Q: How does a binder grip a site made of greasy strands, with backbone groups that need hydrogen bonds and acidic side chains nearby?

A: That is the problem posed by this target, an iron-siderophore uptake ABC transporter ATP-binding protein from Actinomycetes. All structures and outcomes here are computed, and none is confirmed by experiment.

Q: The target sequence is: MLRRFSRADEAAVEAALASTGTADLADRRADELSGGQRQRAWIAMVLAQETPLVLLDEPTTYLDVAHQIDVLNVLHRLVTQGRTVVAVLHDLNHAARYATHLVAMRDGRIVAEGHPASTVGTALVAEVFGMPNQVVPDPVTGAPLVVPADTREPAAG

The starting 81-residue minibinder is: QSIIFVLAPAYLNLDDVEEFIEQALKNKKVRGNKKVRKAAKRLMKKIKKKKKNDDDDDDDDKELIRLLVEFVIELRIAEAQ

The two are predicted to dock like this:
């Protein structure tokens, strides 16, 4: 974004690809990649720019669960290194676990904001997402864990 | 409906946010959008106020993050068009 490209930038790209689990893809053509592989390669390229503020639009779409966690862990590490990440996510439990600040949106408006522990609750989730739910402590992290209600119709007897 | 999450260090560098705004507005599609320009103005005004005041108020930091997120939302909407 703000710097001239150099050999140092190439090394940063390779390191970023290794960080996101896409190092084995660096030698392949982009059109040979699945949607998830392309997403990871794109994220690695964006992170290699080493900008202090990073905007990501749905960075975990197309990834399986393990790779989604890998990406989120990379983003967490960038923040510990002094960078700021703003990302649009659709998985509320990922946002609750990883965010230092969470902003919930409905109809283009901010309806709640703050730390996940003070923001993510049963009433907010029901209001914003129209989803009956419970919020319980995540057994691993203590963060809010949203559990959708079981709204399936009972089996016909 | 969307969830936007922010992972930020203990402080948000005001010069970095200013540069982000300037770089984002180089995109003609985005710069022509009235809502984007309005959100950018509000965020820049807050940044200039914080630089002038030199005060580390927690409420000011929360408002800065809110204004940043509002700007990002308008960027996303404008780019999707």
């Amino acid at each position: 974004m703000l710097r001239r490209f150099s050999r140092a930038d190439e090394a940063a790209v390779e390191a970023a690809l290794a960080s996101t689990g896409t190092a084995d893809l660096a030698d392949r053509r982009a059109d040979e990649l699945s949607g998830g592989q392309r997403q990871r390669a794109w994220i690695a390229m964006v992170l290699a720019q080493e900008t202090p503020l990073v905007l990501l639009d749905e960075p975990t779409t197309y990834l399986d669960v393990a790779h989604q966690i890998d990406v989120l862990n990379v983003l967490h590490r960038l923040v510990t290194q002094g960078r700021t990440v703003v990302a649009v996510l659709h998985d509320l439990n990922h946002a609750a676990r990883y965010a230092t600040h969470l902003v919930a949106m409905r109809d283009g408006r901010i309806v709640a904001e703050g730390h996940p522990a003070s923001t993510v609750g049963t009433a907010l989730v029901a209001e914003v997402f129209g989803m009956p739910n419970q919020v319980v402590p995540d057994p691993v992290t203590g963060a809010p864990l949203v559990v959708p209600a079981d709204t399936r119709e009972p089996a016909a007897g | 409906q969307s969830i936007i999450f922010v992972l930020a260090p203990a402080y948000l560098n005001l010069d970095d946010v200013e540069e982000f705004i300037e770089q984002a507005l180089k995109n003609k599609k985005v710069r022509g959008n009235k809502k984007v320009r309005k959100a950018a103005k509000r965020l820049m005004k807050k940044i200039k106020k914080k630089k002038k005041n030199d005060d580390d108020d927690d409420d000011d930091d929360k408002e800065l993050i809110r204004l940043l997120v509002e700007f990002v939302i308008e960027l996303r909407i404008a780019e999707a068009q």

What do the binder substitutions L7M and K62R do in the first trial?

A: Binder Leu7 grazes target Thr84, Val85, Ala99 and Thr100, while Lys62 has no lasting partner. The pair is predicted to leave binding about unchanged, so the starting design remains the current lead. Met7 forms backbone hydrogen bonds with target Thr100 and His101, perhaps offset by binder Leu68 leaving target Leu53.

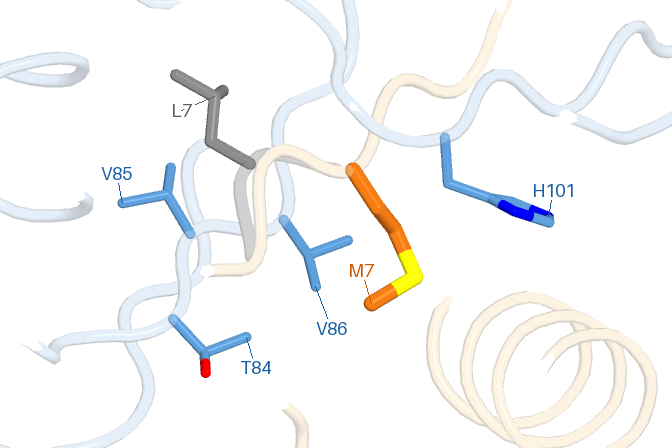
L7M near target Val86 and His101, with the old binder laid onto the new pose; close-ups show old side chains gray, new ones orange and target residues blue. Throughout, dashed lines are the polar contacts of just the one model drawn; the text goes by what most predictions agree on, which may be fewer bonds.

Q: What about L7Q, R66F and L68K?

A: Besides Leu7's light contacts, binder Arg66 rests on target Ile110 and Glu113, and Leu68 on target Leu53. These substitutions are predicted to impair binding severely. No reliable pose emerges, so blaming polar groups on a greasy surface is only a guess.

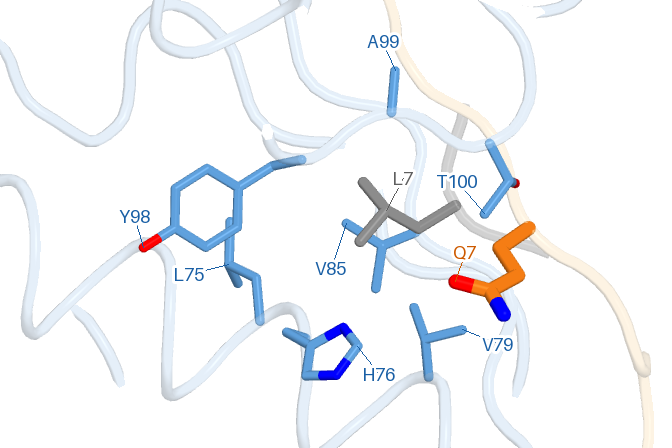
L7Q with target Leu75, Val79 and Tyr98.

Q: And Q1N, I3L and L12F?

A: Binder Gln1 brushes target Met105 and Arg106, Ile3 skims target Val88 and Val103, and Leu12 meets target Thr84. The variant underperforms in silico. Asn1 gains a hydrogen bond to the target's Asp107 backbone and little else changes, leaving the decline unexplained.

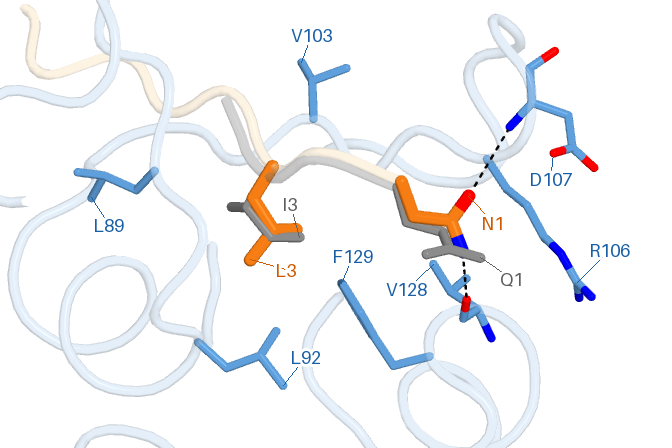
I3L and Q1N with target Leu89, Val103 and Asp107.

Q: Suppose I3L and L7M come with E79A and A80H?

A: Binder Ile3 and Leu7 touch the target lightly, and Glu79 and Ala80 have no stable contacts. This set is predicted to boost binding greatly and becomes the current lead. Leu3 pairs its backbone with target Met105, while Met7 pairs with target Thr100 and His101 and lies against Val86. Better strand pairing plausibly helps, but both strand substitutions appear earlier without a gain, so neither earns sole credit.

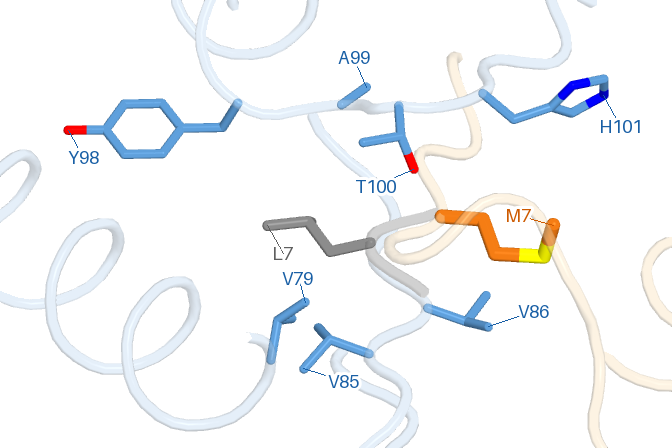
L7M with target Val86, Thr100 and His101.

Q: How do A8S, K48R and I73Y fare?

A: Binder Ala8 touches target Val79 and pairs with Val85, Ile73 meets target Met105, and Lys48 has no regular partner. Together they are predicted to improve binding and are carried forward. Ser8 adds hydrogen bonds to target Tyr98 and Thr100, and the larger Tyr73 reaches target Gly108. Either could account for the gain.

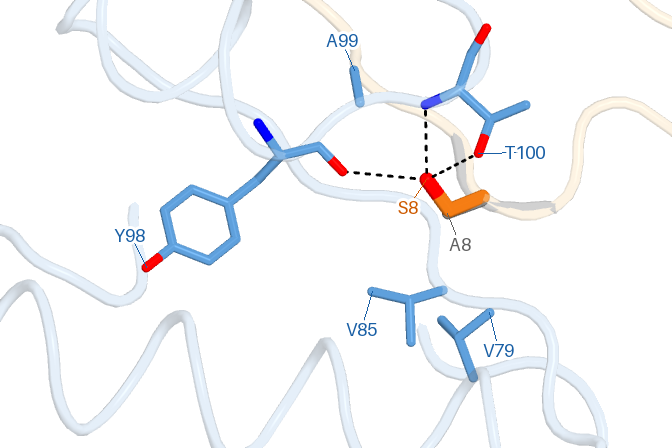
A8S with target Val79, Tyr98 and Thr100.

Q: What happens with F5M and R76H?

A: Binder Phe5 covers target Val88 and Met105 and pairs with Val103; Arg76 forms salt bridges with target Asp57 and Glu58. The change is predicted to weaken binding sharply. The pose moves, and Met5 pairs with target Ala87. His76 hydrogen-bonds to target Asp57, but this shorter, mostly neutral residue loses the salt bridges, a likely cost.

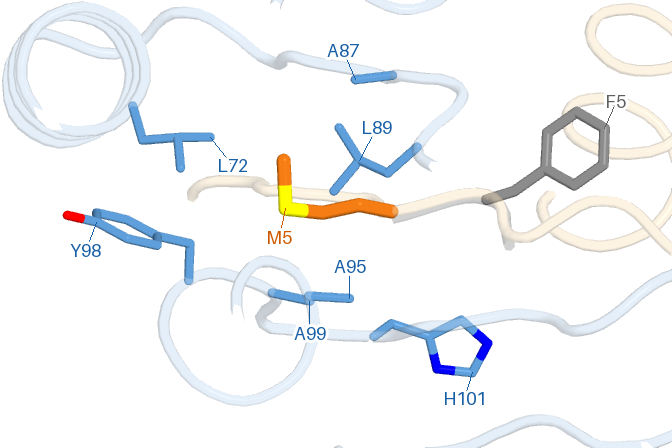
F5M with target Ala87, Leu89 and Tyr98.

Q: And F5M with A24Q and K62R?

A: Binder Phe5 starts as before, Ala24 lacks a steady partner, and Lys62 grazes target Glu113. This combination is predicted to be harmless but no better, and is not kept. Met5 again settles against target Leu89, Tyr98 and Ala99 in a shifted pose, and Gln24 reaches target Met1. That points to R76H as the previous trial's problem.

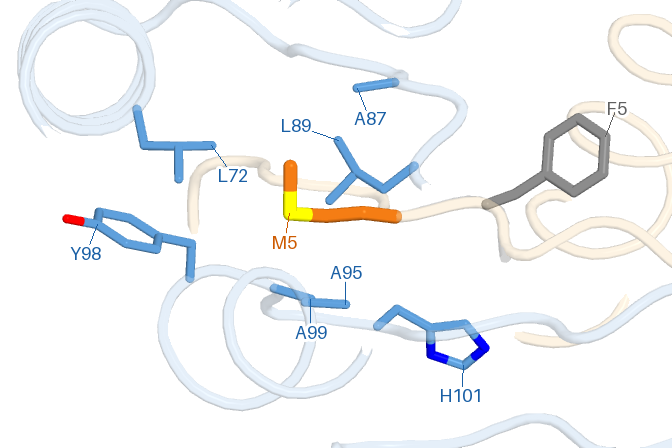
F5M with target Leu89, Tyr98 and Ala99.

Q: What follows from M7G, A10F and K62F?

A: Binder Met7 lies on target Val86 and His101, Ala10 on target Thr100, and Lys62 near target Glu113. The trio is predicted to diminish binding greatly. Phe62 reaches target His101, but Gly7 loses both packing and backbone pairing. Glycine's flexibility and missing side chain probably loosen the strand.

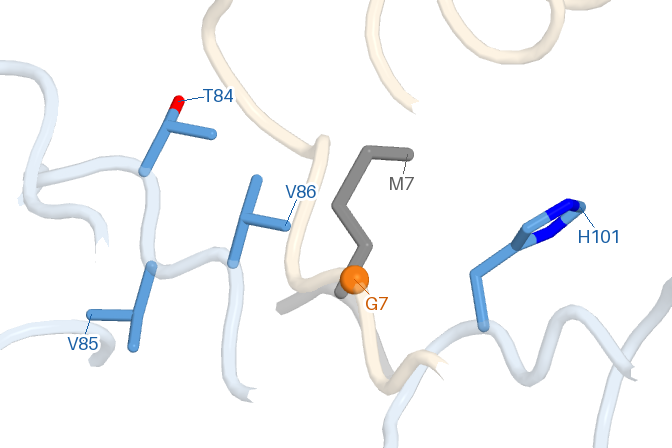
M7G with target Val85, Val86 and His101.

Q: How about F5M with V69A?

A: Binder Phe5 sits on target Val88 and Met105, and Val69 on target Val103 and Ile110. Predicted binding stays about level, and the current lead stands. The pose shifts again, with Ala69 keeping only target Val103. New backbone bonds from binder Ser2 and Leu3 may balance those lost at Gln1.

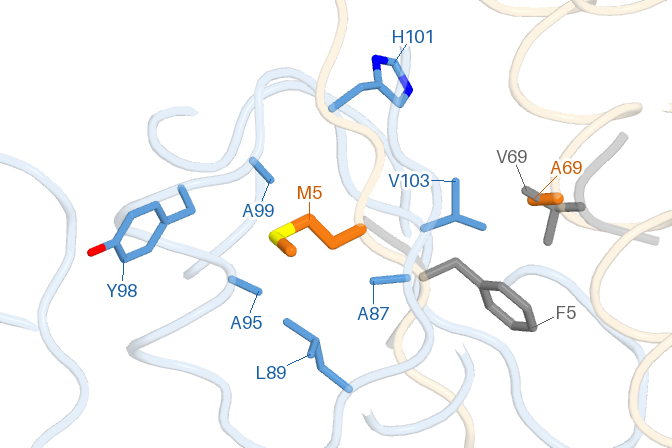
F5M and V69A with target Ala87, Tyr98 and Val103.

Q: What of I4V, F5W, K62H and V72G?

A: Binder Ile4 contacts target Leu92 and Phe129, and Val72 target Leu55, with Phe5 and Lys62 placed as before. The design underperforms badly in silico. Trp5 spreads across more of the target's sheet, yet Val4 gives up target Leu92 and Gly72 scarcely reaches target Leu55. Those losses may outweigh the bigger ring.

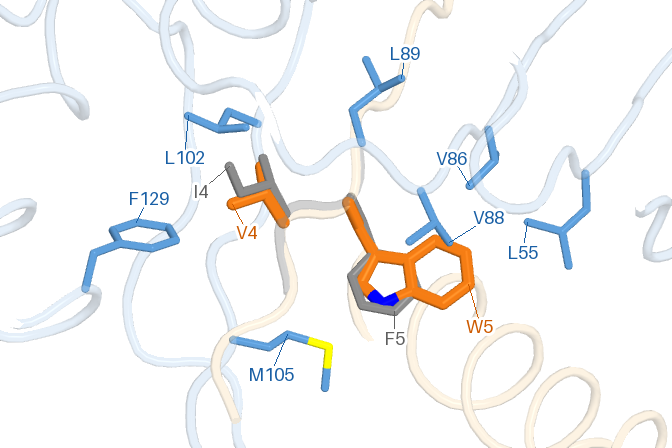
F5W and I4V with target Leu55, Val88 and Phe129.

Q: And S2L, I4F, R66L and R76Y?

A: Binder Ser2 bonds to the target's Val128 backbone, and Ile4 pairs with target Leu89. Arg66 forms a salt bridge with target Glu113, as Arg76 does with target Asp57 and Glu58. The set is predicted to be harmful. The strand slips, pairing Phe4 with target Val103, while Leu66 and Tyr76 keep contact but lose the salt bridges, which may explain the drop.

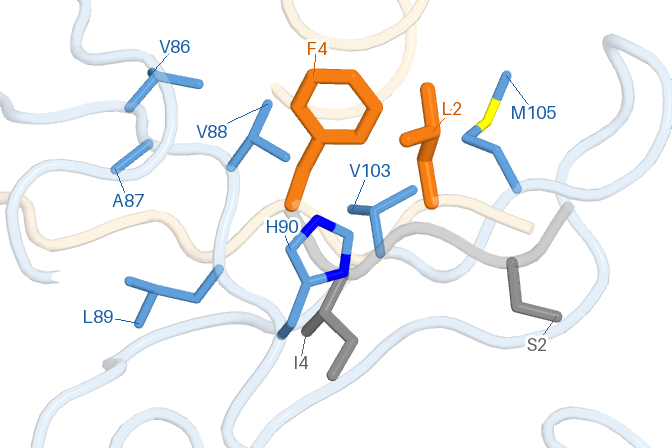
I4F and S2L with target Val88, Val103 and Met105.

Q: What do F5M, D56M and K62R give?

A: Binder Phe5 still pairs with target Val103, Asp56 has no persistent contact, and Lys62 skims target Glu113. This trial is predicted to strengthen binding and supplies the new current lead. The strand slides by a residue, so binder Ser2, Leu3 and Met5 pair with target Met105, Leu89 and Ala87. Arg62 forms a possibly useful salt bridge with target Glu113. Met56 makes no lasting contact, so it is unclear why the similar set with A24Q behaves differently.

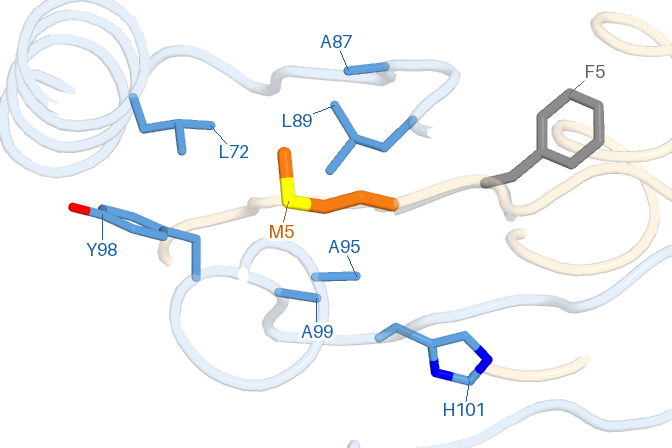
F5M with target Ala87, Ala95 and Tyr98.

Q: Then R66K and V69A?

A: Binder Arg66 lies on target Ile110 and bridges to Glu113, while Val69 touches target Val103. The pair is predicted to be helpful and joins the current lead. Both smaller residues keep their packing partners, and Lys66 loses the salt bridge, so the contacts do not explain the gain.

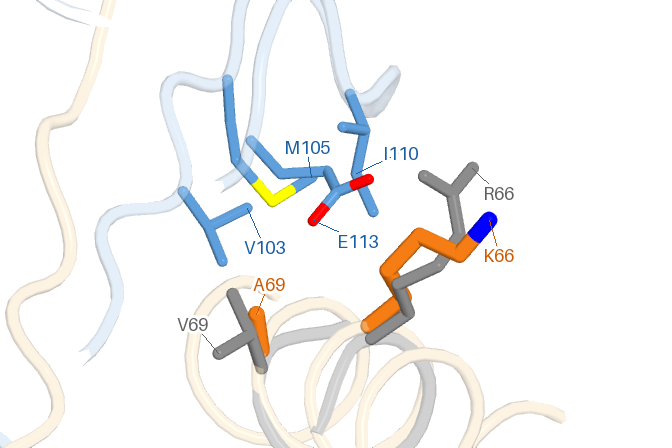
R66K and V69A with target Val103, Ile110 and Glu113.

Q: How do P9K, I65L, K66R and R76H compare?

A: Binder Pro9 rests on target Val79 and Gly82, Ile65 on target His101, and Lys66 on target Ile110 and Glu113; Arg76 holds target Asp57 and Glu58. These substitutions are predicted to impair binding. Arg66 regains its salt bridge, but His76 loses those of Arg76. Histidine is again a suspect, though not isolated.

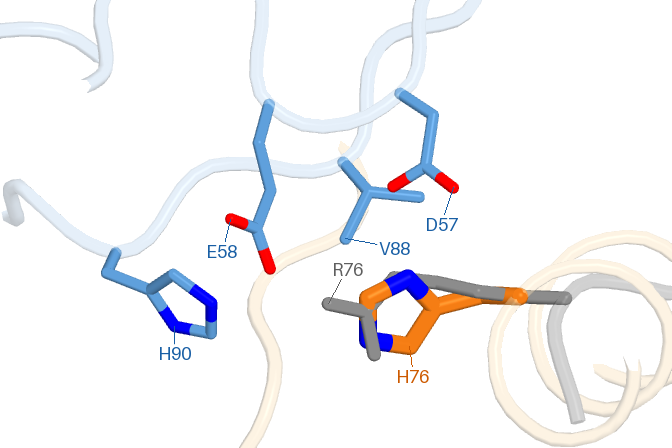
R76H with target Asp57, Glu58 and Val88.

Q: What about F20T and L68R?

A: Binder Phe20 covers target Leu53 and Leu55, and Leu68 brushes target Leu53 and Val86. The pair is predicted to be very harmful, and the modelled pose is unreliable. Shrinking the ring and putting a charge beside this nonpolar patch could both contribute.

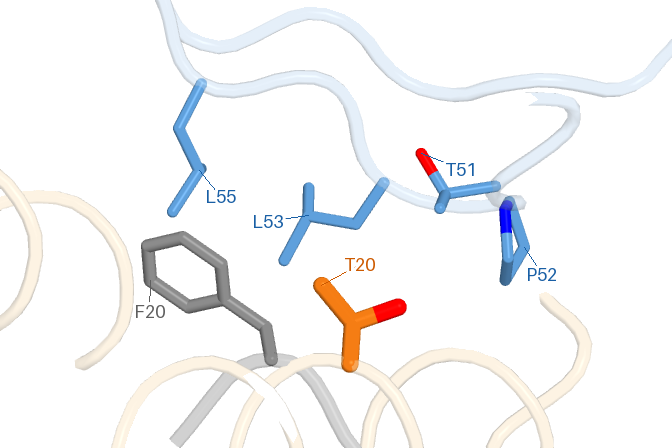
F20T with target Pro52, Leu53 and Leu55.

Q: And S2T, F20L and Y73V?

A: Binder Ser2 pairs with target Met105, Phe20 covers the same leucines, and Tyr73 lies on target Met105 and bonds to the Gly108 backbone. The result underperforms the current lead in silico. Thr2 and Leu20 retain their partners, but Val73 cannot reach target Gly108. Losing either aromatic ring may matter.

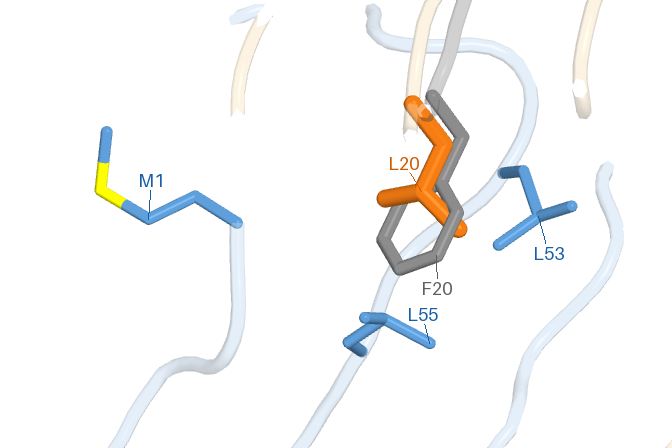
F20L with target Met1, Leu53 and Leu55.

Q: What comes of I4R, D16Q and R62K?

A: Binder Ile4 now pairs with target Val103 and touches Met105, Asp16 meets target Pro52, and Arg62 bridges to target Glu113. This set is predicted to weaken binding markedly. Arg4 keeps the pairing but brings a charge against nonpolar target Val88 and Met105, and Lys62 loses the salt bridge. Both are plausible penalties.

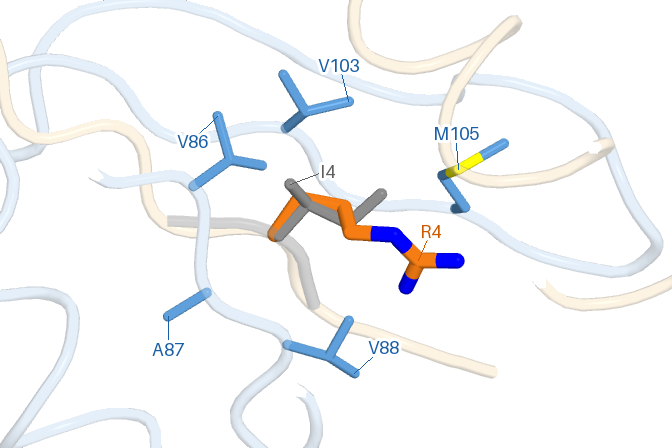
I4R with target Val88, Val103 and Met105.

Q: How about P9N, I65S and A69V?

A: Binder Pro9 contacts target Val79 and Gly82, Ile65 target His101, and Ala69 target Val103. The substitutions are predicted to diminish binding. Asn9 bonds to the target's Val79 backbone but leaves Gly82, while Ser65 and Val69 keep their partners. A looser loop or less nonpolar surface may be responsible.

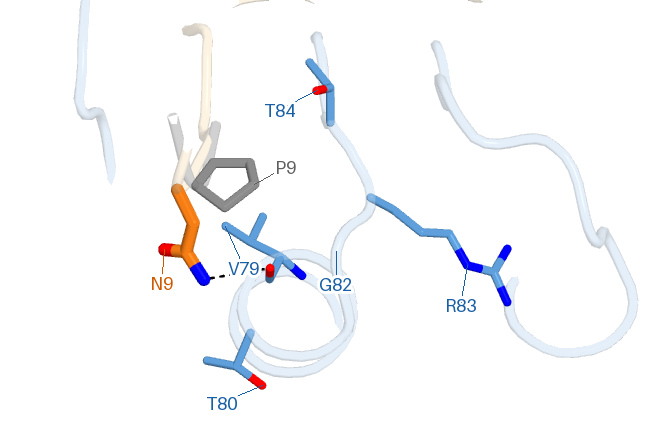
P9N with target Val79, Thr80 and Gly82.

Q: And E70K with R76A?

A: Binder Glu70 leans on target Ile110, and Arg76 engages target Asp57, Glu58 and Val88. The pair is predicted to impair binding heavily. Lys70 finds the target's Gly108 backbone, but Ala76 hardly reaches the target. The lost salt bridges are the likeliest cause, in line with the other replacements of Arg76.

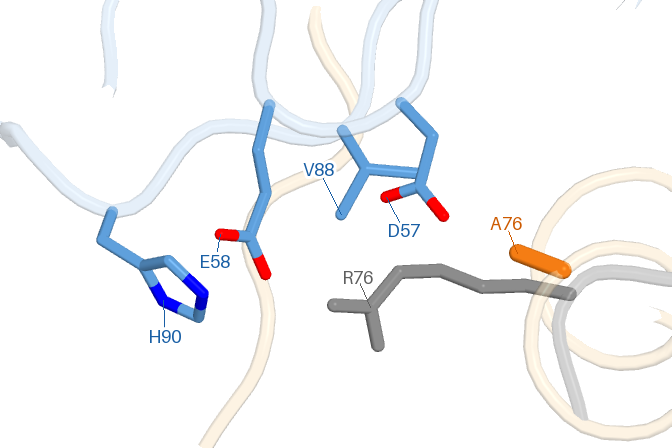
R76A with target Asp57, Glu58 and Val88.

Q: Which design comes out best overall?

A: The one carrying I3L, F5M, L7M, A8S, K48R, D56M, K62R, R66K, V69A, I73Y, E79A and A80H. It far outperforms the start in silico, with a confidently predicted interface. Its sequence is: QSLIMVMSPAYLNLDDVEEFIEQALKNKKVRGNKKVRKAAKRLMKKIRKKKKNDDMDDDDDRELIKLLAEFVYELRIAAHQ

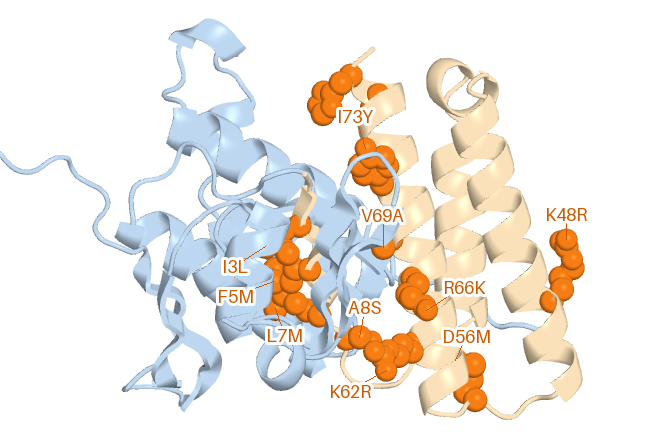
The whole final complex, with the target pale blue, the binder pale orange and side chains that differ from the start as orange spheres.

Q: So what does this target want from a binder?

A: The predictions favor a binder strand, positions 2 to 7, that hydrogen-bonds to target strands on both sides and carries nonpolar side chains. Binder Leu3 meets target Leu92 and Ala95, Ile4 meets target Met105, Met5 lies on target Leu89 and Tyr98, and Met7 on target Leu75 and Val79. Just beyond, binder Ser8 supplies hydrogen bonds and Pro9 adds packing.

From the binder's helices, they favor Phe20 and Val72 over the target's Leu55 patch, a small Ala69 against target Val103, and Tyr73 reaching target Gly108. Arginines suit the acidic edges, with binder Arg76 at target Asp57 and Glu58, and Arg62 at target Glu113.

Because the substitutions come in groups, individual roles remain inferences. Still, the predictions argue against a positive charge at binder positions 4 or 68, glycine at 7 or 72, shrinking the rings at 20 and 73, and giving up Arg76.